Designing a minibinder against a pentapeptide repeat protein

The site on this pentapeptide repeat-containing protein from the Terrabacteria group is made of loops that mix acidic, basic, aromatic and aliphatic side chains. A binder has to complement charges of both signs while covering the nonpolar patches between them. All structures and binding outcomes here are computed predictions, with no measurements behind them.

Target sequence: MEYVDREELLRRYAAGEQDFRGVELRIGGGFAPLDDLSGINLSGNSLDEEYFAGIILRNANLRQARFAQADFMGTDLTGADLREADLRYANFRSANLSQADLRGARIYSTSFTQANLAEADLRGVKLEISSLREANLTGANLEGADLSEAIFKNTIMPDGSIRNS

Starting binder, 67 residues: MEVSFRERYGSGRVLITDDNGREYAFVFDFNDVEENRKEFEDIKEIFGDRIDEESLRRIEDFVFVDR

The two are predicted to dock like this:
């Protein structure tokens, strides 16, 4: 089994490698602010409890990845593909998820406090006891979403209105 | 009701488990004191009388201790 740490991941990515499916990642102490992994393919990877705060993951392929309890505080996930990812207990506080695709993601007790979800695809998702406090959902697609257990406070809804309950 | 805490790299997680076993996670950025106070007030509003004063004090101490 191949184990790749933060330094080796960054080195291989800088050398042009983007496909890390099946690679066992042991990131540990986290990335430096603004480390850029845009376009990286981590589809299906097991990354529970890993620390991604403050980095750039624009257009990353994170489909079916396991991110239970992972930390994405302040992470740039613009356009990321998170379809069918396990996001239970994940921290997206202040993350940029604009235009991200979240269809089929498992969302339970997940924080999107102050997150940018503008134009995100949330069709059919169930937001079980998850925070949308001060989240921006402008233009997001909520068709079929179950928001009955979400927490709203100063949340910008898809039409631009503010929801508080 | 049970309350537990986890701290990582300038952020904190408060996990509140209600009497029915439902788990609520609240995340705090320790560098954002004003937003953390709003989140703490939201916890008080969400749980009302279901969370006791000692648990609220523990949460407040965790969130607002100098770091």
């Amino acid at each position: 089994m191949e184990y790749v740490d933060r330094e080796e991941l960054l080195r291989r990515y800088a050398a042009g490698e983007q496909d890390f499916r099946g690679v066992e990642l042991r990131i540990g102490g986290g990335f430096a602010p603004l480390d850029d992994l845009s376009g990286i393919n981590l589809s299906g990877n097991s990354l529970d409890e890993e620390y991604f705060a403050g980095i750039i993951l624009r257009n990353a392929n994170l489909r079916q990845a396991r991110f239970a309890q992972a930390d994405f505080m302040g992470t740039d996930l613009t356009g990321a593909d998170l379809r069918e990812a396990d996001l239970r207990y994940a921290n997206f506080r202040s993350a940029n998820l604009s235009q991200a695709d979240l269809r089929g993601a498992r969302i339970y007790s997940t924080s999107f406090t102050q997150a940018n979800l503008a134009e995100a695809d949330l069709r059919g998702v169930k937001l079980e006891i998850s925070s949308l406090r001060e989240a921006n959902l402008t233009g997001a697609n909520l068709e079929g979403a179950d928001l009955s257990e979400a927490i709203f406070k100063n949340t910008i809804m898809p039409d631009g209105s503010i929801r508080n309950s | 009701m049970e309350v537990s805490f986890r701290e990582r790299y300038g952020s904190g997680r408060v996990l509140i488990t209600d009497d029915n076993g439902r788990e609520y996670a609240f995340v705090f950025d320790f560098n954002d004191v004003e937003e953390n106070r709003k989140e703490f007030e939201d916890i008080k509003e969400i749980f009302g009388d279901r969370i006791d004063e000692e648990s609220l004090r523990r949460i407040e101490d965790f969130v607002f201790v100098d770091r």

The binder presents three strands and a helix to the site. Each variant is made from, and compared with, the best design so far, called the parent. Replacements are always in the binder, and the partners named for them are in the target.

Variant 1. R22H replaces a strand 3 arginine that forms a salt bridge with target E149. The binder's predicted hold on the target is weaker. No reliable pose emerges, but histidine, shorter and mostly uncharged, probably cannot maintain the bridge.

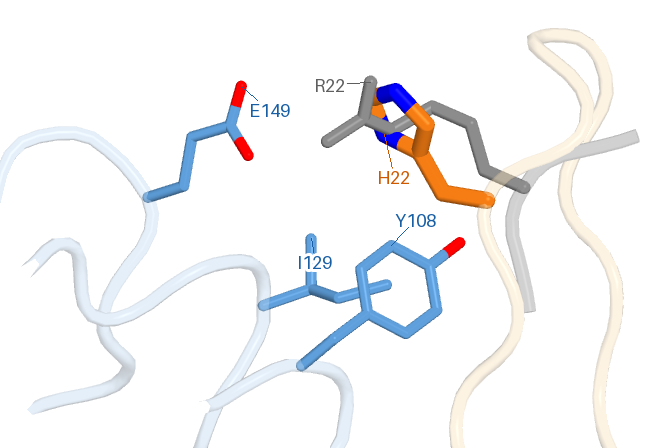
R22H near target Y108, I129 and E149, with the old side chain gray, the new one orange and target residues blue. In every panel, a dashed line is a polar contact in that particular model; the description keeps to bonds found in a majority of the models.

Variant 2. R22V, F28Q and D29E change strand 3, and E39Y changes the helix. In the parent, R22 pairs with target E149, F28 grazes R93, D29 rests on M73 and E39 pairs with R133. Together, the replacements produce a large loss in predicted binding. The complex cannot be modelled with confidence. Removing charged partners for E149 and R133 is a plausible cause, though no replacement is isolated.

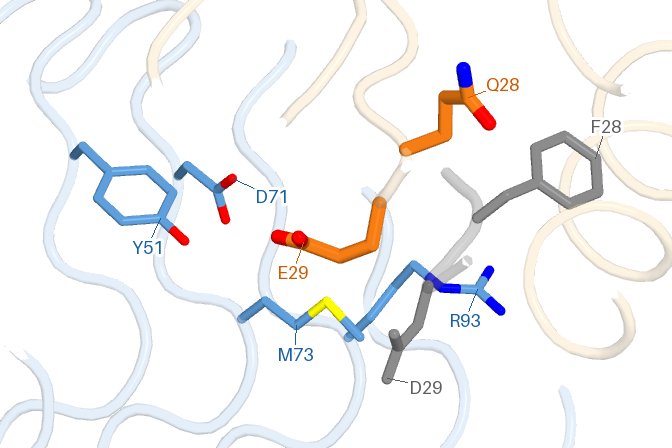
D29E and F28Q with target Y51, D71, M73 and R93.

Variant 3. This variant combines E2K, R8F, S11R and I46L. E2 has no lasting partner, R8 hydrogen-bonds to the backbone of target E49, S11 hydrogen-bonds to D71 and touches M73, and I46 lies against I151. Predicted affinity is essentially unaltered, so the parent stays. F8 moves onto Y51, R11 forms a salt bridge with D71, L46 keeps I151 and K2 remains free. Gains and losses may cancel.

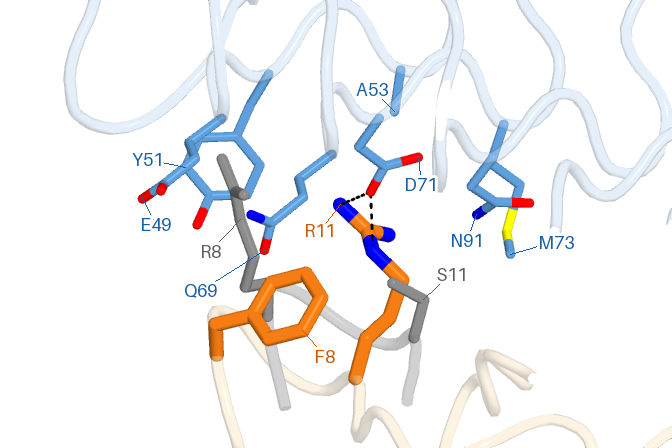
S11R and R8F with target E49, Y51, A53, Q69, D71, M73 and N91.

Variant 4. K38R alters a helix lysine paired with target E134. It makes predicted binding about the same, and is not kept. Arginine preserves the salt bridge but comes close to target R133, where repulsion may offset any benefit.

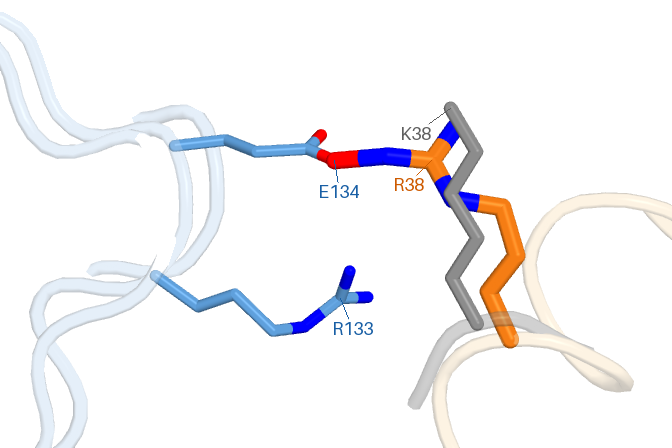
K38R with target R133 and E134.

Variant 5. V27N replaces a strand 3 valine that lies against target N91 and hydrogen-bonds through its backbone to R93. In this binder, the replacement boosts predicted binding, and the variant becomes the parent. N27 makes the same contacts, while binder R6 and R13 gain hydrogen bonds to Q69 and R13 releases Y89. An amide may suit the polar N91 better, but the local contacts do not explain the gain.

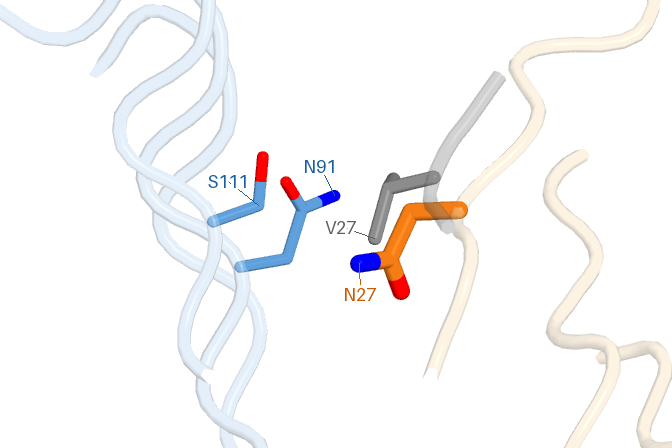
V27N with target N91 and S111.

Variant 6. R6L, Y9A, S11N and E45Y come together. R6 in strand 1 bonds to the backbone of target Q69, Y9 in the following loop covers G29 and Y51, S11 bonds to D71, and helix residue E45 pairs with K153. Of parent and variant, the better predicted binder is the parent. N11 keeps D71, but L6 and Y45 have no stable partners and A9 only brushes Y51. The loss may be spread over several positions.

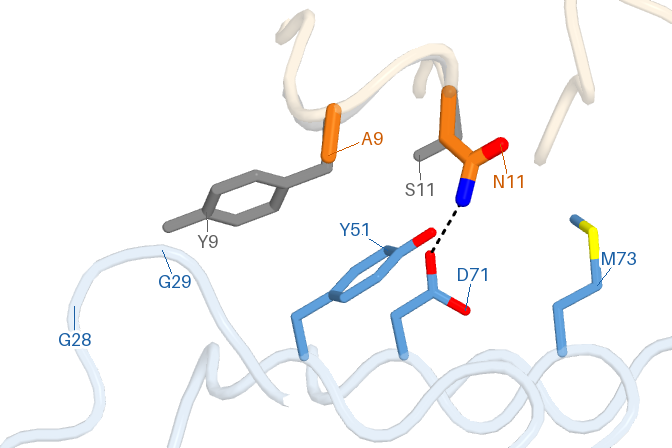
Y9A and S11N with target G28, G29, Y51, D71 and M73.

Variant 7. The replacements are R13E, A25S, D32S and E35L. R13 bonds to target Q69, the A25 backbone bonds to S109, D32 skims R93, and E35 bonds to Q114 and pairs with R133. The modelled hold on the target is weaker. E13, S25 and S32 retain those contacts, whereas L35 merely rests against R93, T113 and Q114. Its missing polar bonds may contribute, as may the loss of binder E23's backbone bond to S109.

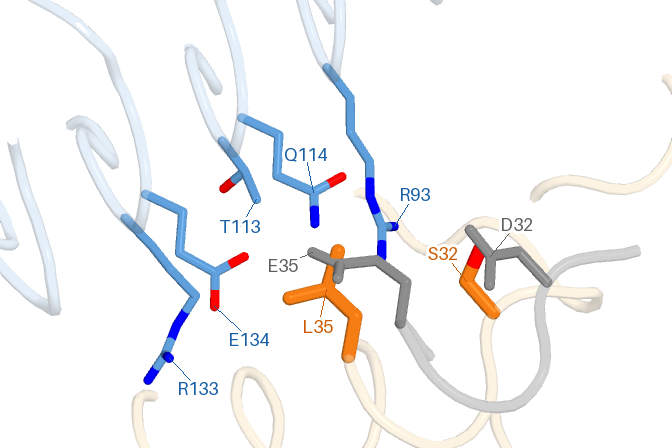
E35L and D32S with target R93, T113, Q114, R133 and E134.

Variant 8. A25Y enlarges a strand 3 residue whose backbone bonds to target S109. Introduced into the parent, it produces a loss in predicted binding. The bond survives and the ring reaches Q69 and Y89, but binder L15 loses Y89 and R6 loses the Q69 backbone. The bulky ring probably displaces its neighbors.

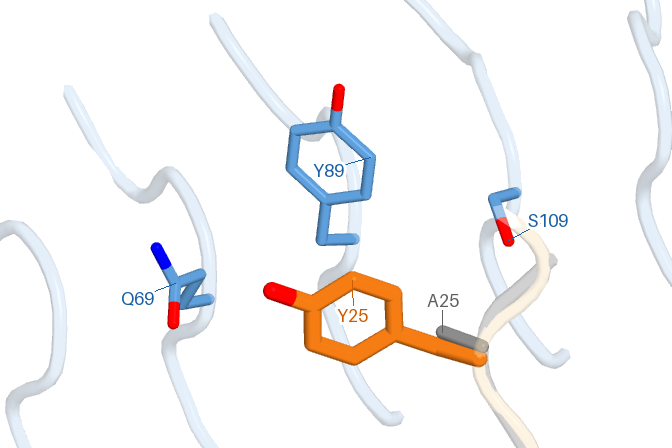
A25Y with target Q69, Y89 and S109.

Variant 9. Y9F, A25G, D32E and E45T alter residues that meet, respectively, target G29 and Y51, S109, R93 and K153. Predicted affinity is severely compromised. With no dependable pose, the cause is uncertain. Glycine may loosen strand 3, and threonine cannot form a salt bridge with K153.

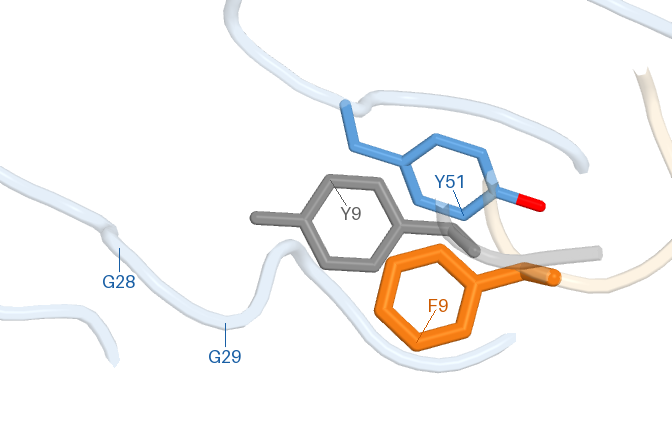
Y9F with target G28, G29 and Y51.

Variant 10. R22L replaces the arginine that, in this parent, lies on target I129 and pairs with E149. It makes predicted binding much weaker. Leucine packs against Y108 and I129, but the salt bridge goes, along with binder E23's backbone bond to S109 and L15's contact with Y89. As with histidine, the likely problem is the lack of a long, positive side chain.

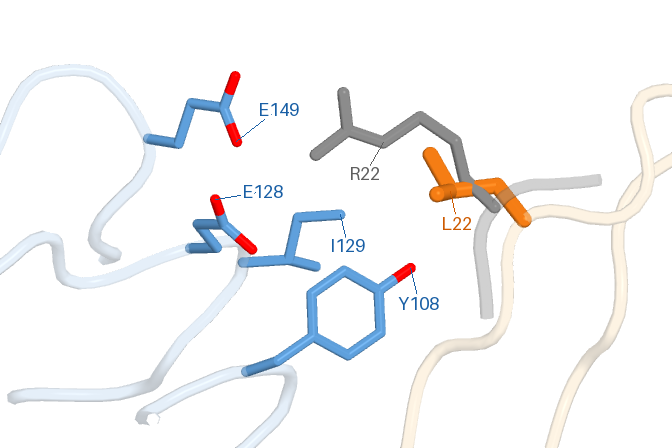
R22L with target Y108, E128, I129 and E149.

Variant 11. R6K, E23D, F28M and E45Y are combined. R6 bonds to the backbone of target Q69, F28 grazes R93 and E45 pairs with K153. E23 bonds to Y89 and, through its backbone, to Y108 and S109. The set sharply reduces predicted binding. K6 gains a salt bridge with E49, but D23 loses the bonds to Y89 and S109, Y45 has no partner, and binder I46 leaves I151. Both strand 3 and the helix appear less well anchored.

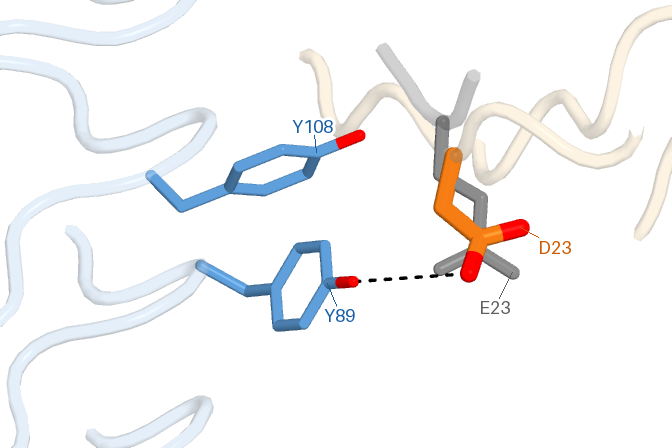
E23D with target Y89 and Y108.

Variant 12. Y9F, N27M, K38R and I46L change residues that meet, respectively, target G29 and Y51, N91 and R93, E134, and I151. Of the two designs, the parent is expected to bind better. F9 and M27 preserve the old contacts, and M27 adds S111, while R38 approaches R133 and L46 scarcely reaches I151. Poorer packing or the missing amide at position 27 could be responsible, but the contacts do not settle it.

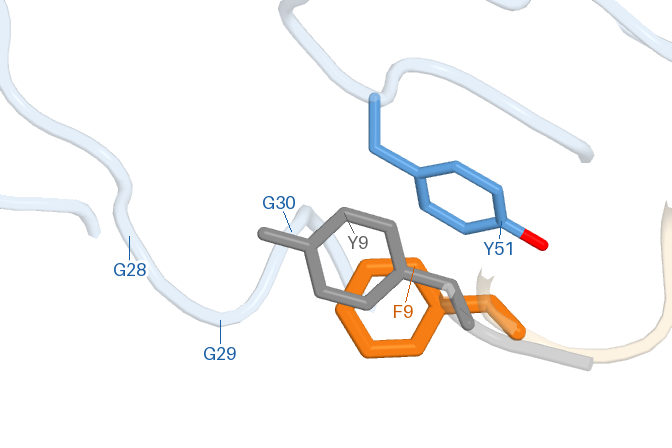
Y9F with target G28, G29, G30 and Y51.

Variant 13. S11R replaces the strand 2 serine that hydrogen-bonds to target D71. The predicted hold is stronger, and this variant becomes the parent. Arginine forms a salt bridge with D71 and lies along Y51 and M73, so charge and length probably both help. In variant 3, the other replacements or the different parent may have masked this benefit.

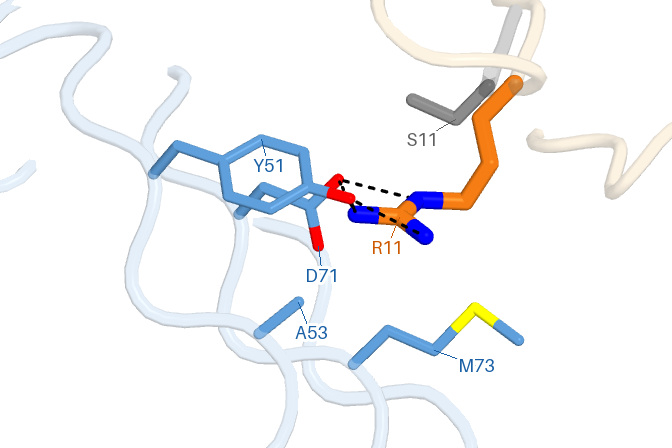
S11R with target Y51, A53, D71 and M73.

Variant 14. The replacements are R6K, R8K, L15F and D42F. R6 bonds to target Q69, R8 pairs with E49, L15 rests on Y89, and helix residue D42 pairs with R133 and K153. Together they produce a gain in predicted binding, and all are carried forward. K6 keeps Q69 and takes over E49, K8 lies on Y51, and F15 makes only light contact. F42 packs against R133, I151 and K153, and binder Y24 also reaches I151. Better cover of this patch may outweigh the lost salt bridges, though the credit cannot be assigned.

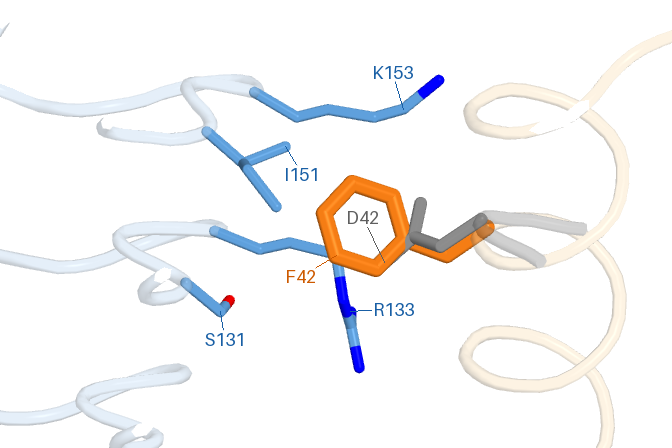
D42F with target S131, R133, I151 and K153.

Variant 15. R13L, E23M, D29I and E35Y are introduced together. R13 bonds to the backbone of target Y89, E23 bonds to Y89, Y108 and S109, D29 touches M73, and E35 engages Q114 and R133. Predicted affinity is heavily compromised. L13 shifts to Q69, M23 loses the bonds to Y89 and S109, I29 stays on M73, and Y35 rests on R93. Packing probably cannot substitute for so much polar bonding.

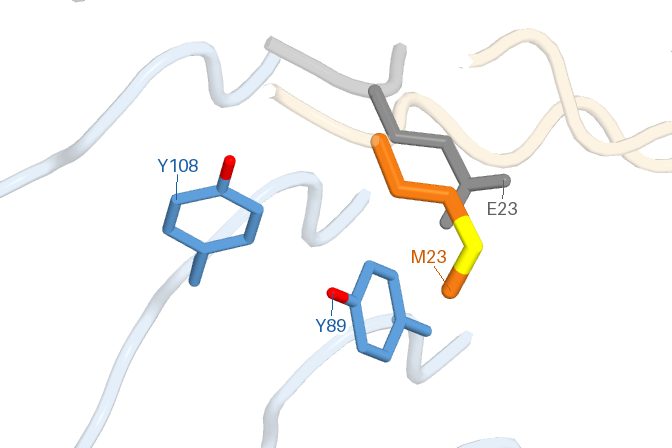
E23M with target Y89 and Y108.

Variant 16. Y24K, N27Q, E35D and E45S change strand 3 and the helix. Y24 covers target I129 and I151, N27 touches N91, E35 engages Q114 and R133, and E45 pairs with K153. They make predicted binding far weaker. Q27 and D35 keep their partners, although D35 sits near the like-charged E134. S45 loses K153, and K24 puts a charged side chain on the isoleucines, either of which could be costly.

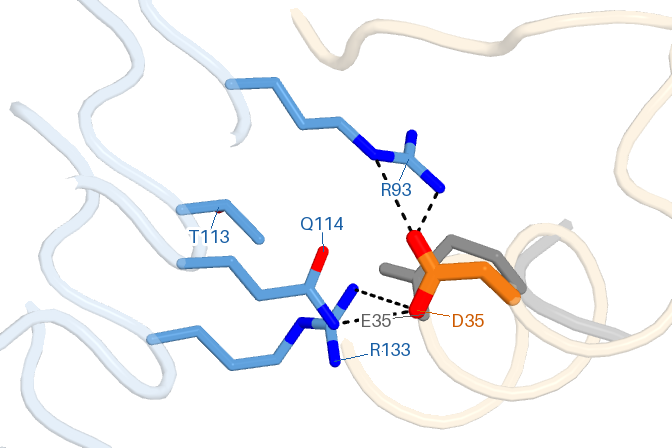
E35D with target R93, T113, Q114 and R133.

The best design overall is variant 14, carrying R6K, R8K, S11R, L15F, V27N and D42F. Its interface is modelled confidently, and it is predicted to bind far better than the start.

Final binder: MEVSFKEKYGRGRVFITDDNGREYAFNFDFNDVEENRKEFEFIKEIFGDRIDEESLRRIEDFVFVDR

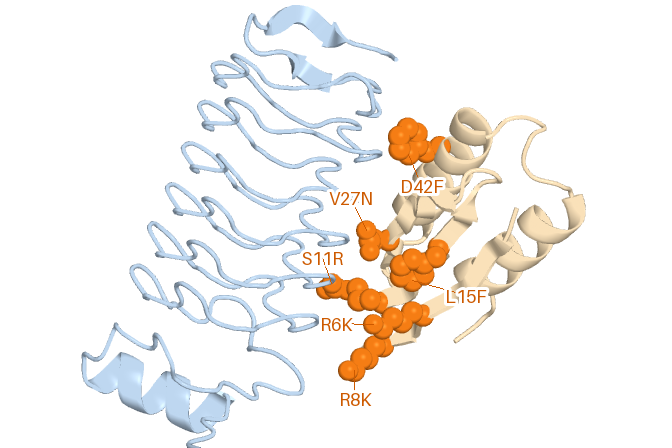
The final complex, with the target pale blue, the binder pale orange and side chains that differ from the start as orange spheres.

The predictions favor long, positive side chains facing this target's acidic residues: binder R22 at E128 and E149, and R11 at D71. Along strand 3, they favor asparagine over valine at position 27 and alanine over tyrosine at 25, with the backbone of residues 23 and 25 bonded to target Y108 and S109.

With less certainty, because these positions change only in groups, they favor binder glutamates at 23 for target Y89, at 35 and 39 for R133, and at 45 for K153. The same holds for K6 at target E49, Y9 over G29 and Y51, and the nonpolar cover that Y24, F42 and I46 give the I129 and I151 patch. The changes to avoid are removing the charge at position 22, crowding position 25, and shortening or neutralizing those glutamates.